Nanobody design against the Methylobacterium lysozyme inhibitor LprI N-terminal domain-containing protein

Target sequence, possibly one domain of the protein: MKGAYPFALAGVAWIAIGTWAEARRASLQEDNPALRAGIEADLASRYCPGLRIDPERFRSFGQAHGLSHEDFFMKRRSAGLKQSIAATTQRLRQTPGSACDRLWADYGTAGHAAQLLKRM

Starting nanobody, numbered sequentially along the chain: QVQLVESGGGLVQAGGSLRLSCAASGRTDGIIQMGWFRQAPGKERDIVAAINWIISFIYYADSVKGRFTISRDNAKNTVYLQMNSLKPEDTAVYYCNARQHYGGHFGYYDSWGQGTQVTVSS

Co-folded model of the target and the binder:
């Protein structure tokens, strides 16, 4: 009875397929809160007159999360991330005063989400 | 790249008015906001008023609401600050600011004028 079962190879392929599917599903559905925070803080720095990025805090935040400039601004965004950013952009167009206040509350010096902005 | 020139500062008695002007020249493409900041001796530079014309937002600091009016002349790349009912605490160097965004890259640039002195005597 000679048999390396090809079942060992099928088992390895099944495990690899399973982990690939989990990784792909997570990537497609990810609304990464760290990516959203950096992108929303950037929106605030563009459109909210007194708000600016704090460059030291932004750099430390990116390093702590393993995120580069390319990850924030150049790579394709997940569907969830696109929806979140579109909602924030729409609030900035429709009700800019309250949208900027919310961004300051989320990302200012007392922000629980992140501390990425300074006010002048 | 962009040059900002302020004018219209001076000495005025409390209750008086001044009108500041800021003309932008040079590489003015990509300007999305212009405004005024002020700095009193020993203090940080703080926002006074700004116009962001991408989202049609006019901002005023609480300390100047109802007294100051910012306006824009897009044809001349110029913003104005009408300052009425001036108080001694409005005494500061007033700086013009322009925020520029170039599409396709992270962030923005701030450009600053040299400043114009406003002194309000009691």
């Amino acid at each position: 009875m000679k048999g390396a079962y090809p079942f060992a190879l099928a088992g390895v392929a099944w495990i690899a397929i399973g982990t690939w599917a989990e990784a792909r599903r997570a990537s497609l559905q990810e609304d990464n809160p760290a990516l959203r925070a950096g992108i929303e803080a950037d929106l605030a720095s563009r459109y909210c007159p007194g708000l600016r990025i704090d460059p030291e805090r932004f750099r430390s935040f990116g390093q702590a999360h393993g995120l580069s400039h390319e990850d924030f601004f150049m790579k394709r965004r997940s569907a969830g991330l696109k929806q979140s950013i579109a909602a924030t952009t729409q609030r900035l167009r429709q009700t800019p005063g309250s949208a900027c206040d919310r961004l300051w509350a989320d990302y200012g010096t007392a922000g629980h989400a992140a501390q990425l902005l300074k006010r002048m | 790249q962009v040059q900002l020139v302020e004018s219209g500062g001076g000495l005025v008695q409390a209750g008086g008015s001044l009108r500041l002007s800021c003309a932008a020249s040079g590489r003015t493409d990509g300007i999305i906001q212009m405004g005024w900041f002020r700095q009193a001796p020993g203090k940080e530079r703080d926002i006074v008023a700004a116009i962001n014309w991408i989202i049609s937002f006019i901002y005023y600091a609480d300390s100047v609401k109802g007294r100051f009016t910012i306006s824009r002349d897009n044809a001349k790349n110029t913003v104005y600050l009408q300052m009425n009912s001036l108080k001694p605490e409005d005494t500061a160097v007033y700086y013009c600011n322009a925020r520029q965004h170039y599409g396709g890259h992270f962030g923005y640039y701030d450009s600053w004028g040299q400043g114009t002195q406003v002194t309000v005597s009691s």

Every structure and binding outcome described here is a computational prediction, not a measurement.

Round 1. Phe57Tyr, in the binder's CDR2, leaves predicted binding essentially unchanged. Either ring lies against target Pro49, Pro96 and Gly97, and the added hydroxyl finds no hydrogen-bond partner on the target. The starting design remains the baseline.

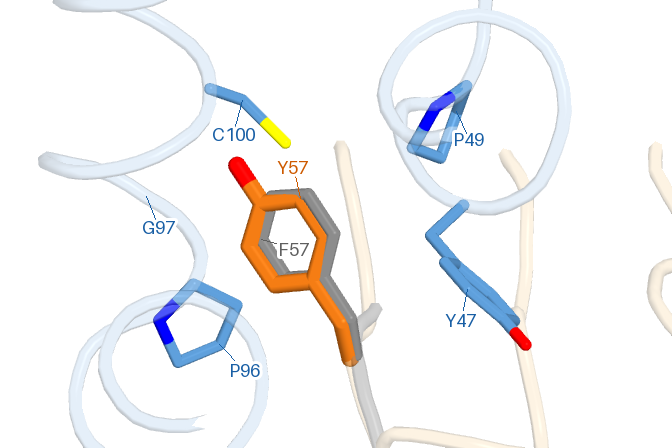
Phe57Tyr near target Pro49, Pro96 and Gly97, with the old side chain in gray, the new one in orange and target residues in blue. Each close-up shows one of several predicted models, with close polar atoms joined by dashes; the text counts only contacts that most of the models share.

Round 2. With Phe106Ser in CDR3, predicted binding is weaker. Phenylalanine sits against target Asp42, Phe58, His69 and Phe73, a largely aromatic patch, whereas serine only grazes Asp42, Arg46 and His69. Binder Arg99 also gives up its hydrogen bond to the target Arg46 backbone, so the cost may come from rearranged neighbors as well as the missing ring. Phe106 stays.

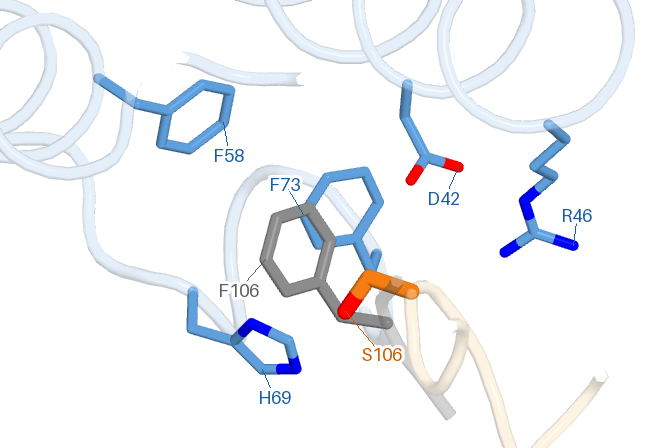
Phe106Ser beside target Asp42, Phe58, His69 and Phe73.

Round 3. Asn52Lys in CDR2 and Phe106Arg in CDR3 together give a design predicted to bind far worse, and both are dropped. In the baseline, binder Asn52 hydrogen-bonds to the backbone of target Arg46 and touches Tyr47, while binder Phe106 covers the aromatic patch. Long, positive side chains may suit neither site, but the variant cannot be placed reliably on the target, and the two effects cannot be separated.

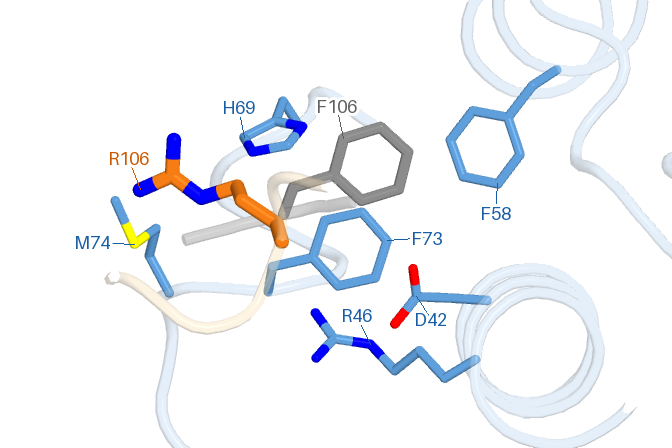
Phe106Arg with target Asp42, Arg46, Phe58, His69 and Phe73.

Round 4. His105Pro, in CDR3, reduces predicted binding. The histidine's backbone hydrogen bond to target Arg46 gives way to proline packing against target His69 and Phe73. Binder Arg99 meanwhile loses its hydrogen bonds to the backbone of target Cys48 and Pro49. In this version of the loop, the new packing apparently does not repay the lost bonds, and the baseline stands.

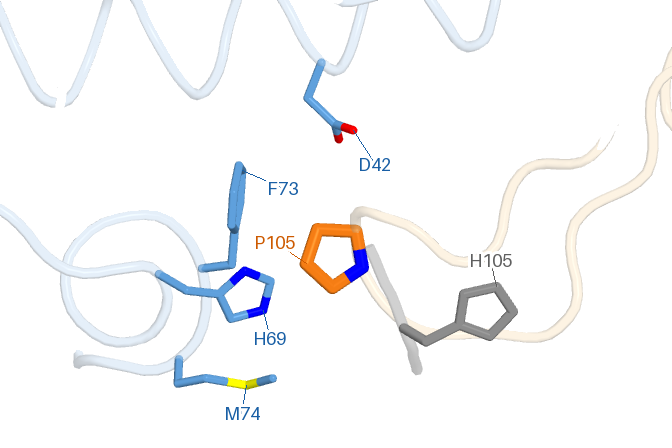
His105Pro near target His69 and Phe73, with the old binder laid onto the new pose.

Round 5. After Ala50Val in CDR2, predicted binding is much weaker. The alanine methyl rests on target Pro49, which binder Gln33, Ile47, Phe57 and Tyr59 also surround. A branched side chain plausibly overfills this space, although the variant yields no dependable structure of the complex to confirm it. Ala50 is retained.

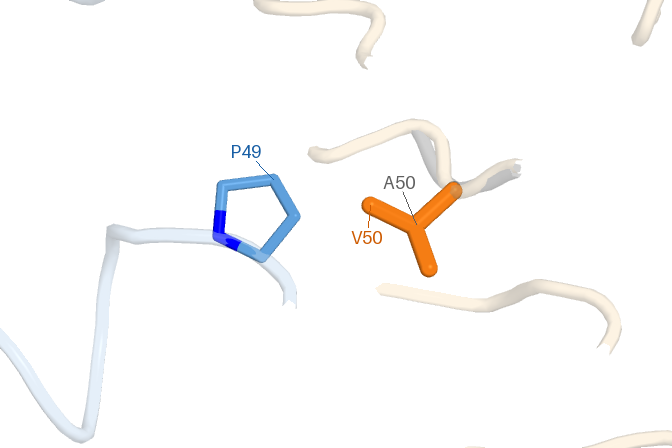
Ala50Val next to target Pro49.

Round 6. The CDR3 substitution Tyr108Leu is predicted to bind about as well as the baseline and is not adopted. Tyrosine lies against target Ser45 and Arg52, while leucine meets target Arg46 instead. Binder Arg99 shifts its packing the opposite way, onto Arg52, and loses its hydrogen bond to the Arg46 backbone. These exchanges appear roughly to cancel.

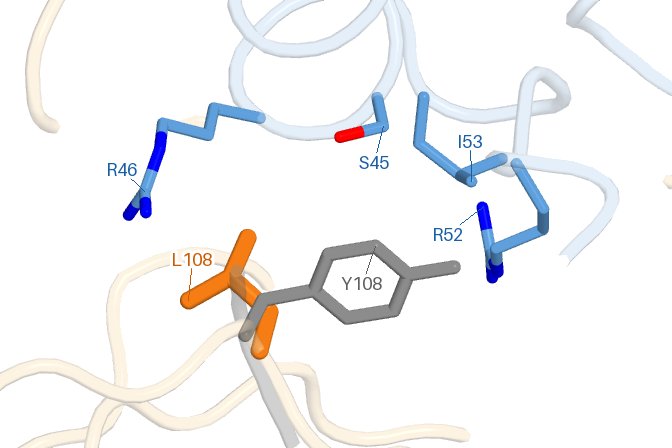
Tyr108Leu among target Ser45, Arg46, Arg52 and Ile53.

Round 7. Tyr108Phe, at the same position, is predicted to bind worse. Like leucine, phenylalanine leaves target Ser45 and Arg52 for Arg46, with the same changes at binder Arg99. Loss of the hydroxyl cannot be the whole reason, since leucine lacks it too, and the contacts do not explain why the two differ. Tyr108 stays.

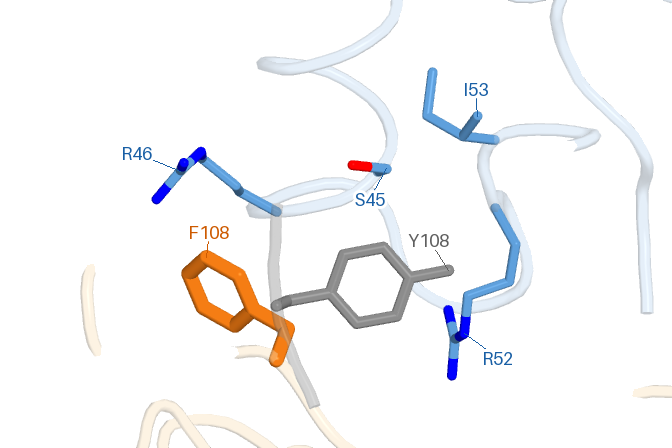
Tyr108Phe among target Ser45, Arg46, Arg52 and Ile53.

Round 8. Arg99Glu reverses a charge in CDR3, and predicted binding is greatly reduced. Arginine hydrogen-bonds to the target backbone at Ser45, Arg46, Cys48, Pro49 and Leu51, despite lying near the positive target Arg52. Glutamate forms a salt bridge with Arg52 but cannot donate to backbone carbonyls, and all those bonds disappear, as does the backbone bond between binder Ile47 and target Met120. Charge pairing seems a poor replacement for a hold on the target backbone, and the substitution is discarded.

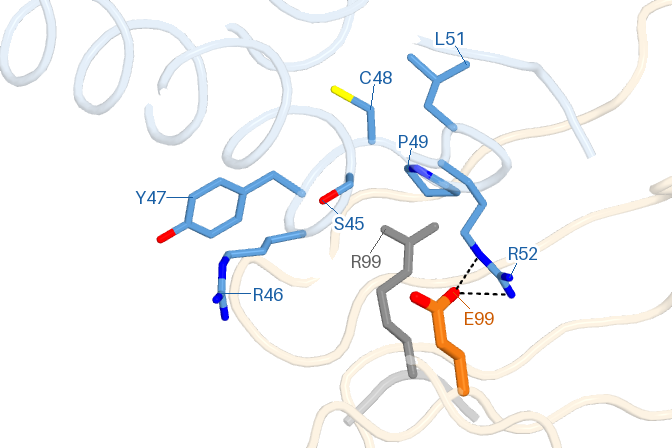
Arg99Glu with target Ser45, Arg46, Cys48, Pro49, Leu51 and Arg52.

Round 9. Arg99His puts an imidazole at that position, and predicted binding is improved. Of the arginine's bonds to the target backbone, histidine keeps only the one to Ser45, but it packs against and hydrogen-bonds to target Arg52. Binder Tyr108 leaves Arg52 and bonds to both the backbone and side chain of target Asp42. A mostly neutral histidine probably relieves charge repulsion and lets the tyrosine settle, outweighing losses that again include the bond from binder Ile47 to target Met120. This design becomes the baseline.

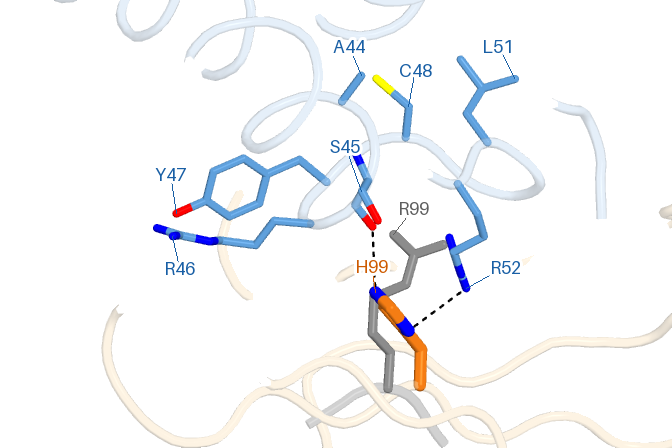
Arg99His with target Ser45, Arg46, Cys48, Leu51 and Arg52.

Round 10. Predicted binding is about the same with Phe106Pro in CDR3. The phenylalanine, now against target Ile53, Phe58, His69 and Phe73, gives way to a proline that merely brushes Asp42 and His69. The backbone of binder His105 gains a hydrogen bond to target His69, and binder Ile55 reaches target Arg93. These gains, or a stiffer loop, may compensate for the ring. The baseline keeps Phe106.

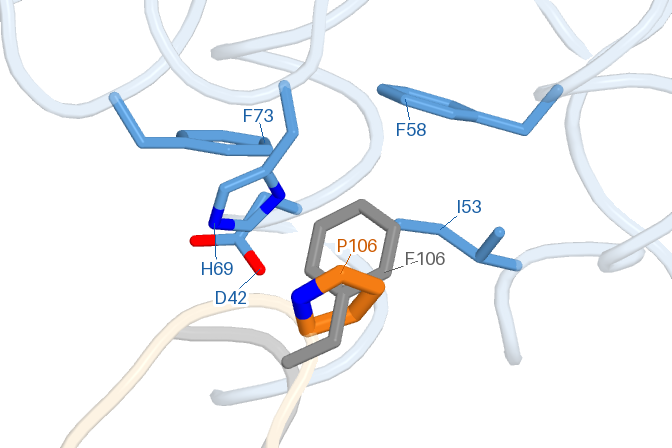
Phe106Pro beside target Asp42, Ile53, Phe58, His69 and Phe73.

Round 11. Ile32Leu, in CDR1, makes predicted binding weaker and is set aside. Both isomers touch target Arg46, but binder Tyr108 loses its hydrogen bond to the target Asp42 backbone. The altered branching may disturb CDR3 indirectly, so even a conservative substitution could matter beyond its own contact.

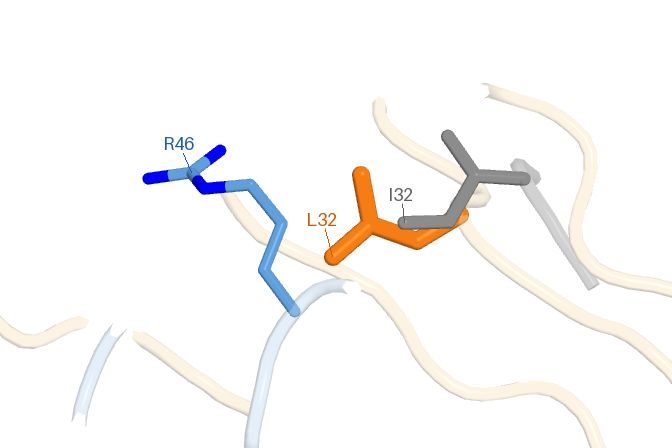
Ile32Leu next to target Arg46.

Round 12. With His105Pro and Gly107Asn together in CDR3, predicted binding is stronger. Histidine only skims target His69 in the baseline, whereas proline rests on target Phe73, and the backbone of binder Phe106 gains a hydrogen bond to target Asp42. Neither residue at binder position 107 makes lasting contact with the target. Both substitutions restrict the backbone and may favor the bound loop shape. The contrast with round 4 could reflect Asn107, His99 or both, so neither new residue earns the credit alone. The pair joins Arg99His in the baseline.

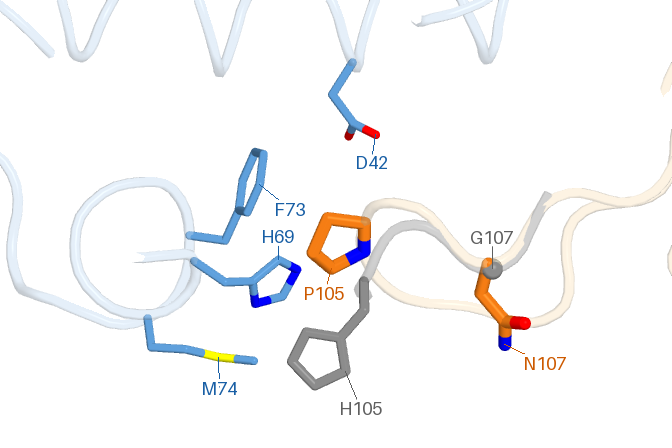
His105Pro and Gly107Asn with target Asp42, His69, Phe73 and Met74.

Round 13. The CDR2 variant Phe57Ser is predicted to bind much worse. The ring's packing across target Pro49, Pro96 and Gly97 is replaced by glancing contact with Leu92 and Arg93. Binder Ile55 and Tyr59 pick up some packing, but CDR3 loosens: His101 stops packing against target Arg46, and Phe106 and Tyr108 each lose hydrogen bonding to target Asp42. The ring seems to help seat the whole binder, and it is retained.

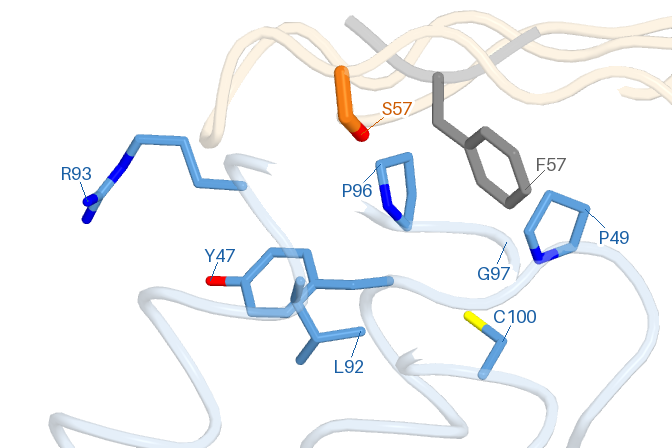
Phe57Ser near target Pro49, Leu92, Arg93, Pro96 and Gly97.

Round 14. Combining Asp29Ser in CDR1 with Phe57Tyr in CDR2 leaves predicted binding effectively unchanged. Binder position 29 has no persistent target contact as either residue, and tyrosine preserves the ring's contacts with target Pro49, Pro96 and Gly97. Neither substitution is carried forward.

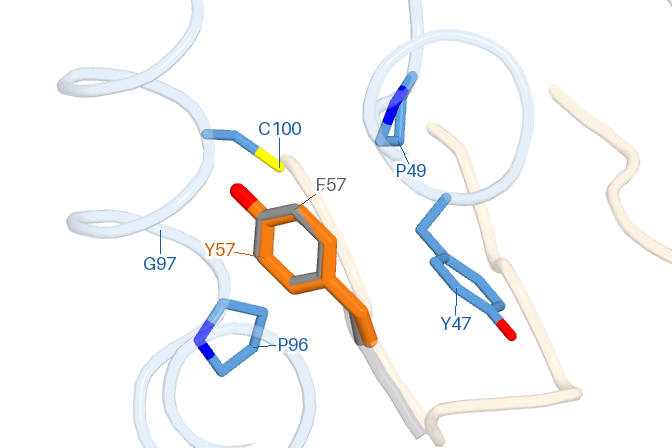
Phe57Tyr with target Tyr47, Pro49, Pro96, Gly97 and Cys100.

Round 15. Phe57Tyr alone is predicted to bind about as well as the baseline, which stays as it is. The ring again covers target Pro49, Pro96 and Gly97. This agrees with round 1 and suggests that Asp29Ser has little effect of its own in round 14.

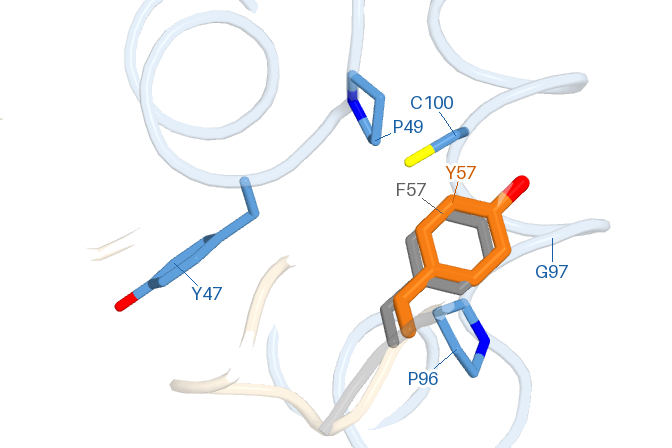
Phe57Tyr beside target Pro49, Pro96 and Gly97.

Round 16. Asn97Trp and Asp110Gly, at opposite ends of CDR3, sharply reduce predicted binding, and neither is kept. In the baseline, binder Asn97 lightly contacts target Arg52 and Met120, while binder Asp110 forms a salt bridge with the former and packs against the latter. Crowding by tryptophan, loss of the salt bridge or a looser loop could each contribute, but no trustworthy bound arrangement emerges to distinguish them.

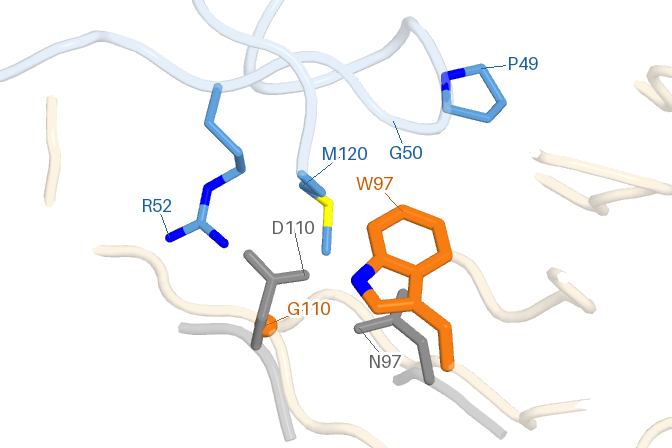
Asn97Trp and Asp110Gly with target Pro49, Gly50, Arg52 and Met120.

Round 17. When His99Gln and Pro105Asp are paired in CDR3, predicted binding is far weaker. Glutamine reproduces the histidine's hydrogen bonds to target Arg52 and the Ser45 backbone. Aspartate loses the proline's contact with target Phe73 and sits at the fringe of Asp42 and His69. Target Asp42 also loses its bond to the binder Phe106 backbone and its packing with binder Tyr108. Placing an acid near Asp42 at the expense of proline looks the likelier cause, though neither substitution is tested alone. Both are dropped.

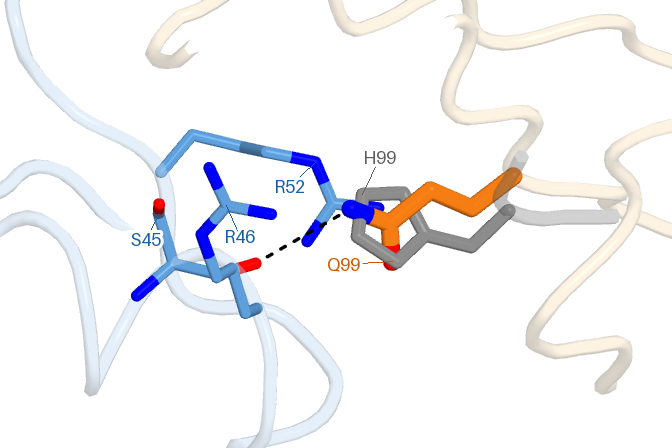
His99Gln with target Ser45, Arg46 and Arg52.

The best design is the baseline from round 12, carrying Arg99His, His105Pro and Gly107Asn. It is predicted to bind far better than the starting nanobody, and its interface is modelled with confidence.

Final sequence: QVQLVESGGGLVQAGGSLRLSCAASGRTDGIIQMGWFRQAPGKERDIVAAINWIISFIYYADSVKGRFTISRDNAKNTVYLQMNSLKPEDTAVYYCNAHQHYGGPFNYYDSWGQGTQVTVSS

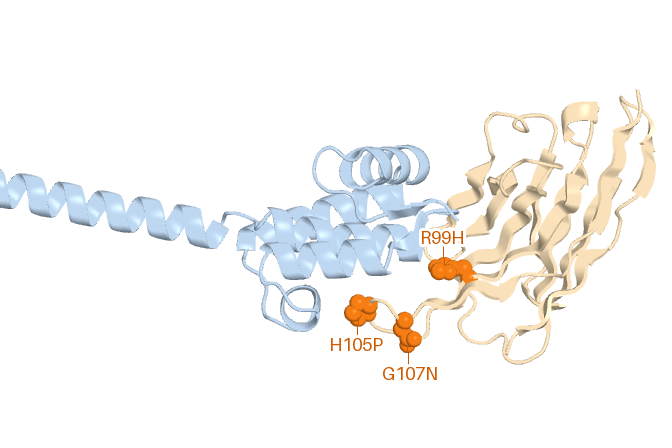
The final complex, with the target in pale blue, the binder in pale orange and side chains that differ from the start as orange spheres.

The predictions favor a binder that fits closely around target Pro49, using Gln33, Ile47, Ala50, Phe57 and Tyr59. Binder position 50 appears to need a small side chain, and position 57 an aromatic ring, with phenylalanine and tyrosine about equal. Nearby, binder Ile32, Asn52 and His101 hold target Arg46, with isoleucine preferred to leucine at 32. Binder Ile54 and Ile55 cover target Tyr47, and framework Phe37 and Trp112 meet target Met120, though no substitution tests these contacts.

In CDR3, the predictions favor histidine at 99, a mostly neutral residue able to bond with both the Ser45 backbone and Arg52 of the target. The best model also pairs binder Asp110 with target Arg52 and engages target Asp42 through binder Tyr108 and the Phe106 backbone. Binder Pro105 against target Phe73 is favored in the company of His99 and Asn107, but not alone in the starting loop. Binder Phe106 covers the aromatic patch, although proline does about as well in the one setting tried.

The predictions argue against added bulk at binder position 50, serine at 57 or 106, glutamate at 99 and, at least in the starting loop, phenylalanine at 108. They also disfavor Lys52 with Arg106, Trp97 with Gly110, and Gln99 with Asp105, each judged only as a pair. Because a substitution often shifts contacts elsewhere, its predicted effect is best checked again whenever the surrounding loop changes.